# Shaping a nanobody against a bacterial ComF family protein

A phenylalanine on one of the target's helices marks this site, with a proline a turn away and charged side chains around the edges. The target is a bacterial ComF family protein, and the binder is a nanobody.

Target sequence: MNLIKTLLDLIFPLECRICKKTLAAGNLTYICPECFTRIRFIKEPYCLKCGRPLRPFENRVCKNCQKEKRFFKKICSVGLYQGVMREAILLLKYQKVKALISPLGKLLLKYCQENLKMNDFDLVLPVPLYRSKRREREFNQAEVFARMIAEHYSLPLFQKNLLRIRDTRTMSGLNPEERRRNVKDAFLVKRKEEVKNRRILLIDDICTTGATVDECCKVLLTAGAKEVTILTLARTS

Starting nanobody: QVQLVETGGGLVQPGGSLRLSCTASGFTSGFYFATWYRQAPGKQRELVAVISDVLGYINYTDSVRGRFTISRDNTKNMVYLQMNSLKPEDTAVYYCNVDGDDSWGQGTQVTVSS

The two are predicted to dock like this:
């Protein structure tokens, strides 16, 4: 910990980024306990394919996943996209409240430790942003989270290979078929040799219908990847 | 289904100590946070302590701060509450909870009386 940061925390107490309540000195989580305990984490039962929460008597694979062919092996999600989780993701994504990288990244690392066999993966990749000359350096939270996971588990992460080649619109307000059209042909694998025969963990912040990650998985598998598992911070129910 | 079993309650004199234990089961993954609550006769259940090892913090209600210590053992899905300097007003049924789940155990009775 930086000595200057420690001294500033003693003089200028940190606030919870969600509710603005003053945090205890030396608190590096940026989310107070009251807000944190309102996050709704996904527990069993959930769909073995897409990770959607299930009712107690539903099939282990939800009806949508039974009917539709999906390119991903499975989608894993830490929590529901609602309440405090939703607010934290929106603050990070749109208001660039980068302090939230730490607590949200810790949730992903705990999920990996307790729910995944990380030895089953050869490569970590983020879902990419569309990059133009004007937005070449735009912050990609998925890339930051993917890097945190890759570093923690000593897994490779190859930059600038899985690319978003079309400026797709936000998924908000789109129905499932519009979401599929929005992302169709939006991704490209630049160097197939980096993904060939690899078991890939693909990282994103939010899963709704899974259309974005499924399109990413389509191009990765076409390029020769062995299988692709998705990990998101949140998903809709 | 989450299942919670509280143990370690009992009768103790003022100034005494007790250590409560909570075993959490019925899920394949761990939990992100754990809490202890207590409910005195005729009162609503109140928060006593919260712990999150993933975020590395612990918090207590003011009436127990400095006297109670919450801890957990991740390898055993166990949660503990070390209760020192017990007072008659600590008399209650104590309940643990994980991740805000709707399931509750039977609780464990703590009685502080001379």
């Amino acid at each position: 910990m930086n000595l200057i940061k420690t001294l500033l925390d003693l003089i200028f107490p940190l606030e919870c980024r969600i509710c603005k309540k003053t945090l205890a000195a030396g608190n590096l989580t940026y989310i107070c306990p009251e807000c944190f305990t309102r996050i709704r984490f996904i527990k069993e039962p959930y769909c073995l394919k897409c990770g959607r929460p299930l009712r107690p008597f539903e099939n282990r694979v939800c009806k949508n996943c039974q009917k539709e062919k999906r390119f991903f092996k499975k989608i894993c999600s830490v929590g529901l996209y609602q309440g405090v989780m939703r607010e934290a993701i929106l603050l990070l994504k749109y208001q660039k409240v980068k302090a939230l990288i730490s607590p949200l990244g810790k949730l992903l690392l705990k999920y990996c430790q307790e729910n995944l066999k990380m030895n089953d993966f050869d490569l970590v990749l983020p879902v990419p942003l569309y990059r133009s000359k004007r937005r070449e350096r735009e912050f990609n939270q998925a890339e930051v989270f993917a890097r945190m996971i890759a570093e923690h588990y000593s897994l490779p992460l190859f930059q600038k290979n899985l690319l978003r080649i079309r400026d797709t619109r936000t998924m908000s307000g789109l129905n499932p078929e519009e979401r599929r059209r929005n992302v169709k042909d939006a991704f490209l694998v630049k160097r197939k040799e980096e993904v060939k025969n690899r078991r890939i963990l693909l990282i994103d912040d939010i899963c709704t219908t899974g259309a974005t990650v499924d399109e990413c998985c389509k191009v990765l598998l076409t390029a020769g990847a062995k299988e692709v598992t998705i990990l998101t911070l949140a998903r809709t129910s | 289904q989450v299942q919670l079993v509280e143990t370690g309650g009992g009768l103790v004199q003022p100034g005494g100590s007790l250590r409560l234990s909570c075993t959490a089961s019925g899920f394949t993954s761990g939990f992100y946070f754990a809490t202890w609550y207590r409910q005195a006769p005729g009162k609503q259940r109140e928060l006593v302590a919260v712990i999150s090892d993933v975020l590395g913090y612990i918090n207590y209600t003011d009436s127990v701060r400095g006297r109670f210590t919450i801890s957990r053992d991740n390898t055993k899905n166990m949660v503990y509450l070390q209760m020192n300097s017990l007072k008659p007003e600590d008399t209650a049924v104590y309940y643990c909870n994980v991740d805000g789940d709707d399931s509750w155990g039977q609780g464990t009775q703590v009685t502080v009386s001379s």

Every structure and binding effect here is computed, and none has been measured. Numbering runs sequentially along each chain, without an antibody numbering scheme. Each candidate changes the template, the best nanobody so far, and is compared with it.

## 1. What does N59S do in CDR2?

Predicted affinity increases, and N59S enters the template. Asparagine only grazes the target's Pro33, whereas the shorter serine settles against it. The binder's Val50 also gains contact with target Thr37, and its Arg72 is no longer close to the like-charged target Lys110. A small adjustment of the whole pose may explain the gain.

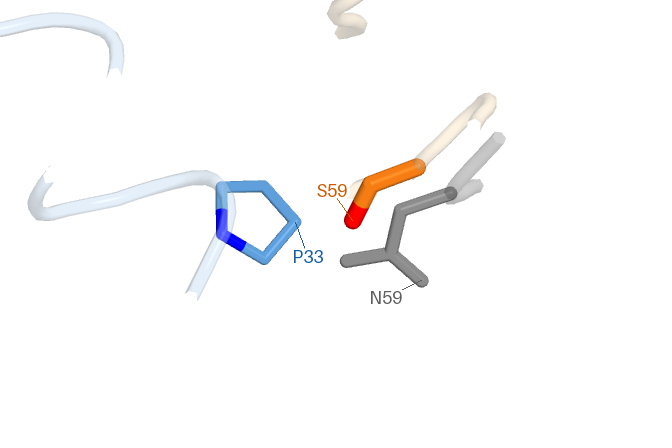
N59S beside Pro33, with the old side chain gray, the new one orange and target residues blue. In every panel, a dashed line is a polar contact in that particular model; the description keeps to bonds found in a majority of the models.

## 2. How does Y57H fare in CDR2?

The modelled interaction gets weaker, so tyrosine stays. It rests against the target's Thr29, Pro33 and Phe36. Histidine keeps Pro33 and hydrogen-bonds to Thr29 and the Ile31 backbone, but loses Phe36, while binder Arg72 again approaches target Lys110. In this template, the new bonds apparently fail to cover those costs.

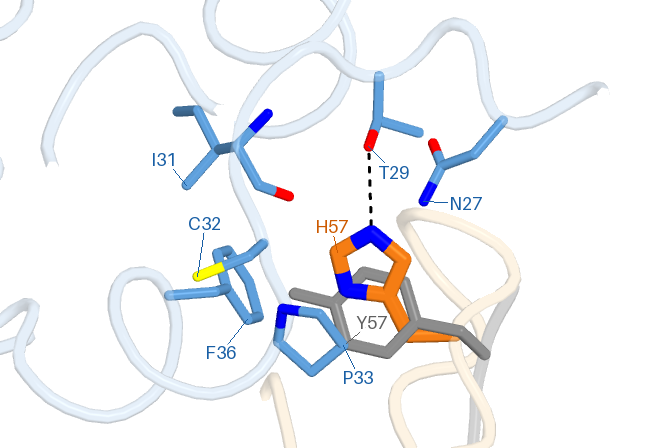
Y57H with target residues including Thr29, Ile31, Pro33 and Phe36.

## 3. What happens with F33W in CDR1?

Predicted affinity decreases sharply, and the change is dropped. The binder's Phe33 lies against the target's Phe36, Thr37 and Phe41. With tryptophan, the complex has no reliable modelled arrangement. The larger ring may not fit, though there are no contacts to confirm this.

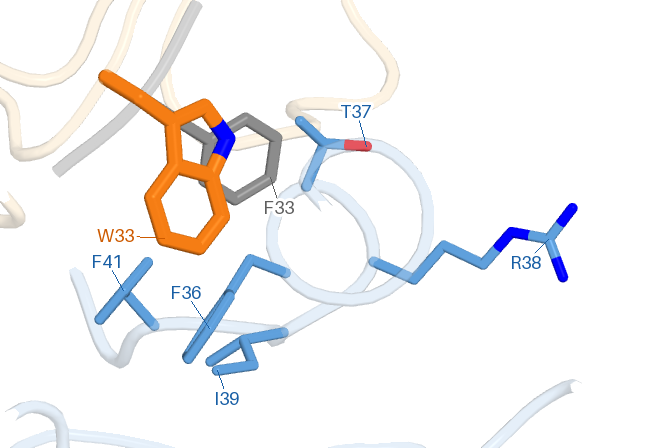
F33W near the target's Phe36, Thr37 and Phe41.

## 4. What is the effect of V50S in CDR2?

It is expected to hurt, and valine remains. Valine's branched, nonpolar side chain meets the target's Thr37, while serine loses that contact and merely brushes Pro33. Serine probably offers too little surface to cover this part of the helix.

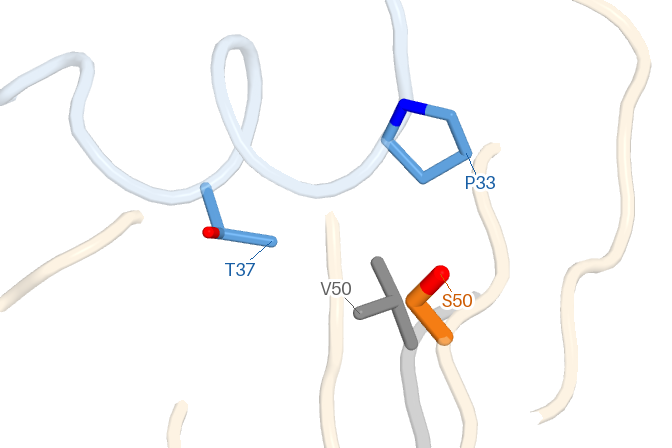
V50S with the target's Pro33 and Thr37.

## 5. What follows from G100D in CDR3?

The candidate is predicted to bind more weakly and is set aside. Glycine hydrogen-bonds through its backbone to the target's Arg40. Aspartate might seem a natural partner for arginine, yet it only skims Arg40 and Thr37, and the backbone bond disappears. Binder Arg72 also nears target Lys110. Glycine may allow a loop shape that a side chain disturbs.

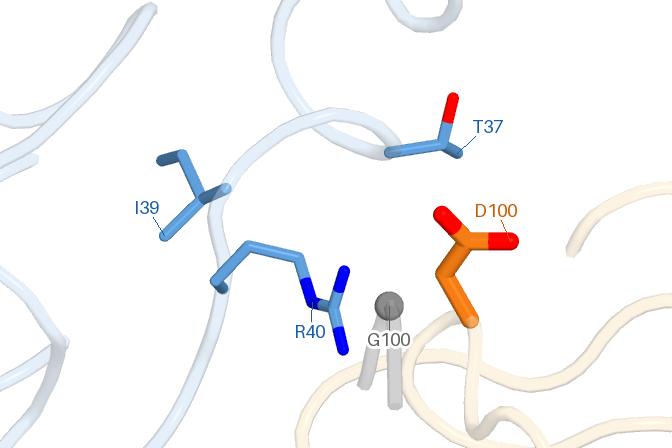
G100D near the target's Thr37, Ile39 and Arg40.

## 6. How do F33W, S52T and V54I work together?

The modelled interaction gets much weaker, and none is kept. In the template, binder Phe33 and Ser52 both touch the target's Phe36, while binder Val54 meets Lys106, Leu107 and Lys110. With all of them enlarged, no dependable pose emerges. F33W does comparable predicted harm alone, so this says little about the CDR2 changes.

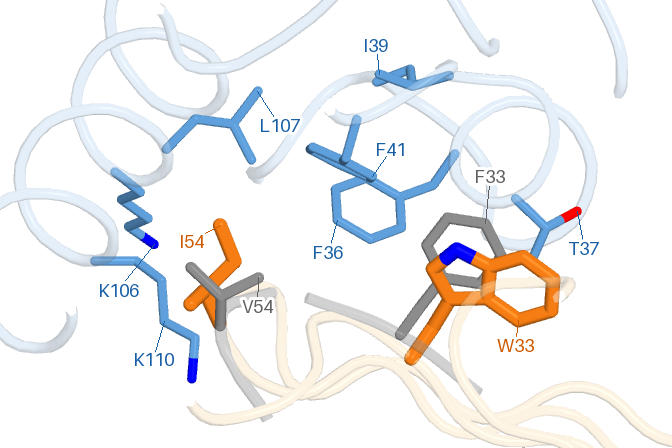
F33W and V54I with target residues including Phe36, Phe41, Lys106, Leu107 and Lys110.

## 7. What about Y32D, F33L and V50E?

Predicted affinity decreases steeply, leaving the template as it is. The binder's Tyr32 in CDR1 lies against the target's Phe41, Val78, Leu107 and Lys110 and hydrogen-bonds to the Leu107 backbone. Binder Phe33 and Val50 cover the helix around target Thr37. The candidate cannot be placed with confidence. Burying acidic groups against largely nonpolar surfaces is plausibly costly, but no single change can be blamed.

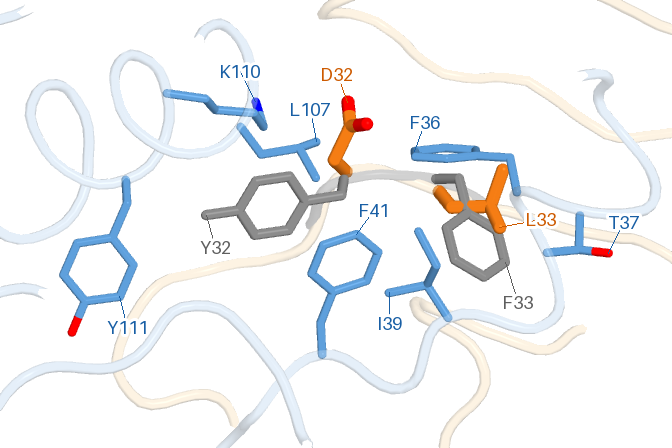
Y32D and F33L, laid onto the earlier design's pose, near the target's Phe36, Phe41, Leu107 and Lys110.

## 8. Where do S59N, G100N and D101T lead?

Together they are expected to hurt, so they are discarded. The binder's Asn59 still meets target Pro33, but Asn100 loses glycine's backbone bond to target Arg40, and Thr101 gives up aspartate's faint contact with Arg40 and Lys43. Binder Arg72 is again near target Lys110. The lost bond echoes G100D, although reversing N59S may also contribute.

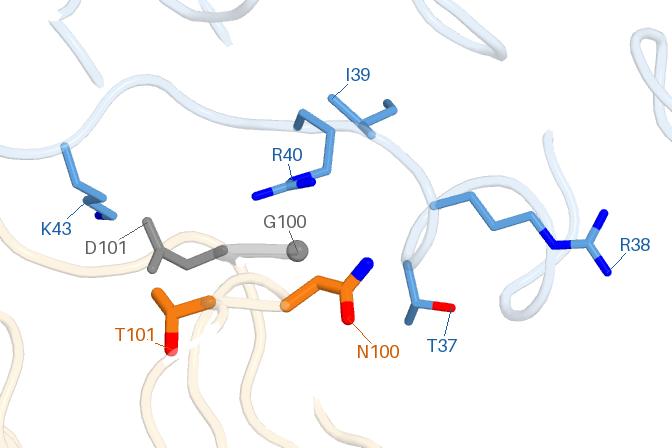
G100N and D101T with target residues including Thr37, Arg40 and Lys43.

## 9. What does F33N do in CDR1?

This candidate is predicted to bind more tightly and becomes the template. Asparagine keeps the target's Phe36 but gives up phenylalanine's contacts with Thr37 and Phe41. Elsewhere, the binder's framework Leu47 reaches target Glu34, and its Val50 reaches Pro33. A compact polar residue may let these neighbors sit closer to the helix, which would also fit the result with tryptophan.

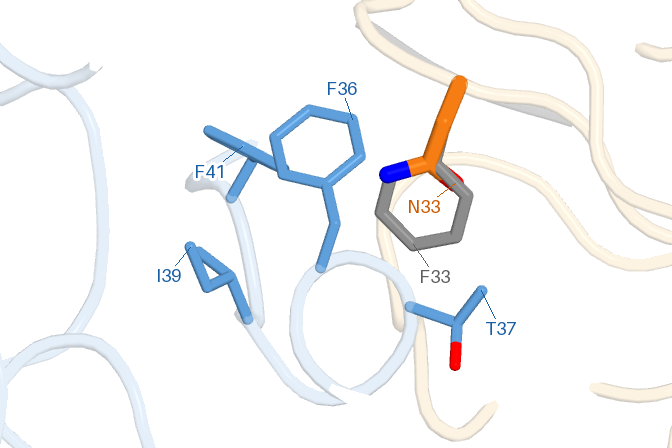
F33N near the target's Phe36, Thr37 and Phe41.

## 10. How does L55I fare in CDR2?

Predicted affinity decreases, and leucine is retained. Leucine spans the target's Thr29, Phe36, Pro103 and Lys106, whereas isoleucine reaches only Thr29 and Phe36. Binder Ser52 also loses target Phe36, and binder Val54 loses Leu107. Branching nearer the backbone seems to loosen CDR2's fit more than new hydrogen bonds from CDR1 can offset.

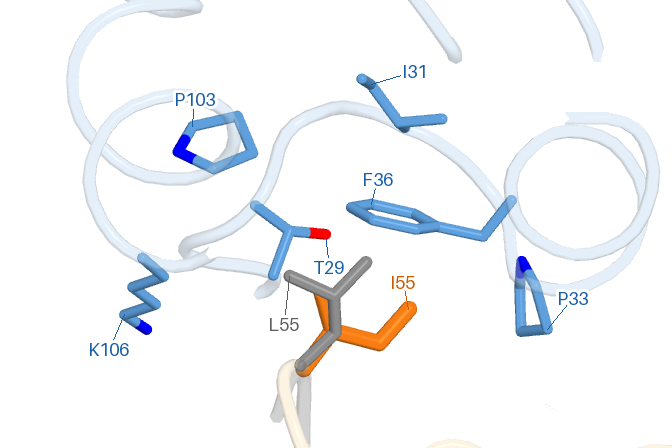
L55I with target residues including Thr29, Phe36, Pro103 and Lys106.

## 11. What comes of F27R, Y32I and D102Q?

The candidate is predicted to bind far more weakly and is not adopted. In CDR1, Arg27 loses phenylalanine's contact with the target's Lys43, and Ile32 loses tyrosine's reach to Val78 and its bond to the Leu107 backbone. In CDR3, neutral Gln102 cannot keep aspartate's salt bridge to target Arg40. Binder Thr28 also loses its hydrogen bonds to target Glu44. Minor gains elsewhere seem insufficient, and each change's share is unknown.

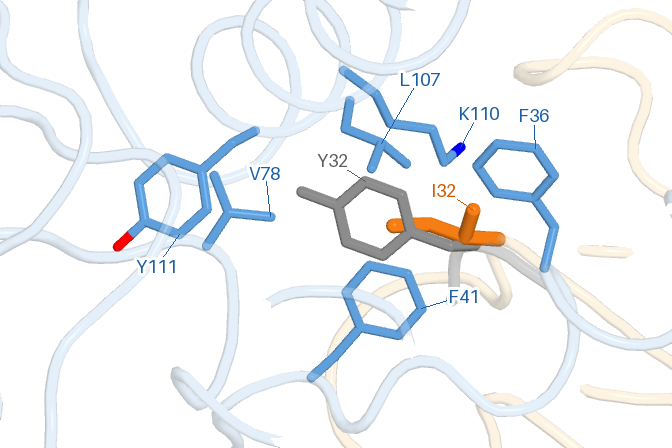
Y32I with target residues including Phe41, Val78, Leu107 and Lys110.

## 12. What happens with G56D, Y57H and D101T?

The modelled interaction gets stronger, and all three join the template. In CDR2, Asp56 lightly touches the target's Lys106, where glycine makes no lasting contact. His57 keeps target Pro33 and trades tyrosine's contact with Thr29 for a hydrogen bond to Glu34. In CDR3, Thr101 loses a faint contact with target Arg40. Binder Tyr32 also lets go of target Val78 and the Leu107 backbone, bonding to Asn115 instead.

These mixed shifts do not clearly explain the gain. Y57H alone is expected to hurt an earlier template, so its effect may depend on its surroundings.

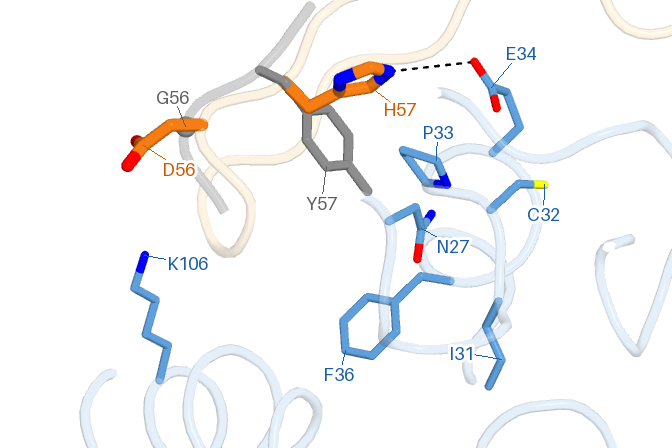
Y57H and G56D with target residues including Pro33, Glu34, Phe36 and Lys106.

## 13. How do F27R, G30N and D99N combine?

They are expected to hurt badly and are left out. The binder's Arg27 forms a salt bridge with target Glu44, and its Asn30 hydrogen-bonds to Glu114, but both abandon target Lys43. In CDR3, Asn99 still touches target Phe41, yet loses aspartate's backbone bond to it and the salt bridge to Lys43. Binder Asp102 picks up Lys43, apparently without making up for the combined disruption there.

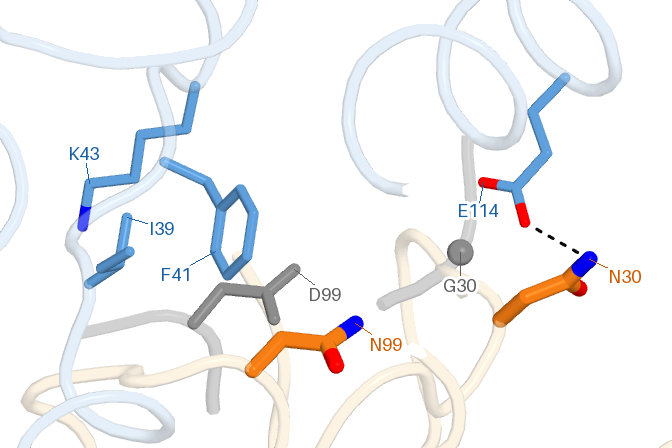
D99N and G30N with the target's Ile39, Phe41, Lys43 and Glu114.

## 14. What is the effect of S59F in CDR2?

Predicted affinity increases, and the change is kept. Serine hydrogen-bonds to the target's Glu34 in this template, while phenylalanine lays its ring against both Pro33 and Glu34. Binder Tyr32 regains target Val78 and the Leu107 backbone bond, and binder Gly30 regains its bond to Glu114, though some other contacts fade. Since serine and phenylalanine each improve on their predecessor, fit against the helix probably matters more than size.

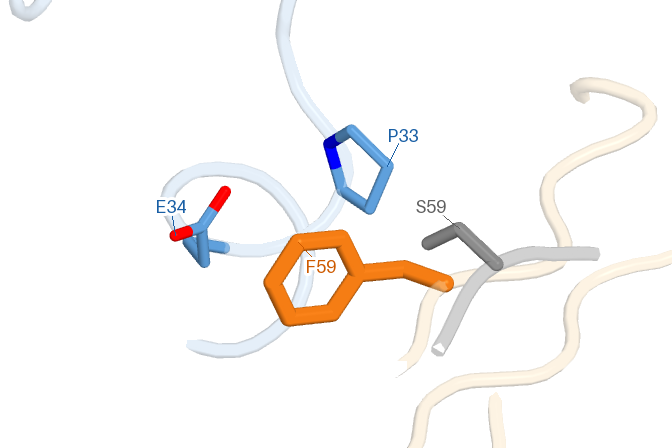
S59F beside the target's Pro33 and Glu34.

## What does this target want from a binder?

The best design carries F33N, G56D, Y57H, N59F and D101T relative to the start. It is predicted to bind far more tightly, with a confidently modelled interface.

Final nanobody: QVQLVETGGGLVQPGGSLRLSCTASGFTSGFYNATWYRQAPGKQRELVAVISDVLDHIFYTDSVRGRFTISRDNTKNMVYLQMNSLKPEDTAVYYCNVDGTDSWGQGTQVTVSS

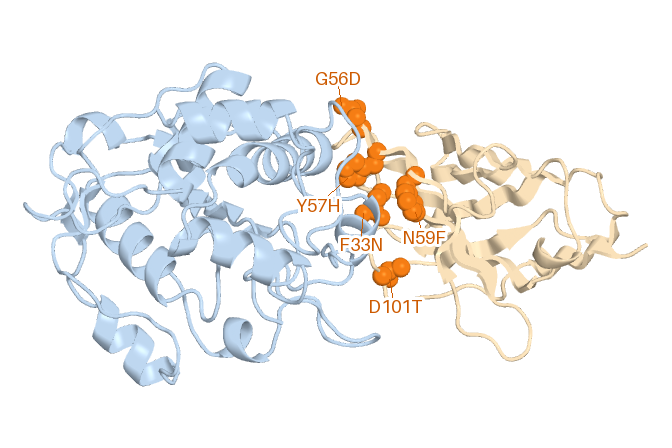
The final complex, with the target pale blue, the binder pale orange and side chains that differ from the start as orange spheres.

Along the target helix bearing Pro33 and Phe36, the predictions favor a compact asparagine at binder position 33, nonpolar Val50 and a phenylalanine ring at 59. Binder Leu55 links this helix to target Pro103 and Lys106. Histidine at 57 is favored only in combination with other changes.

The predictions also favor keeping binder Tyr32, whose ring and hydroxyl suit the patch around target Phe41, Val78 and Leu107, although it is never changed alone. At the edges, the binder's Asp53, Asp99 and Asp102 pair with the target's Lys110, Lys43 and Arg40, while its Phe27, Thr28 and Gly30 hold the loop at Lys43 and Glu44.

They disfavor tryptophan at 33, serine at 50, isoleucine at 55 and replacing Gly100, as well as combinations that remove Tyr32 or neutralize Asp99 or Asp102. Here, new hydrogen bonds often fail to repay lost packing in the models.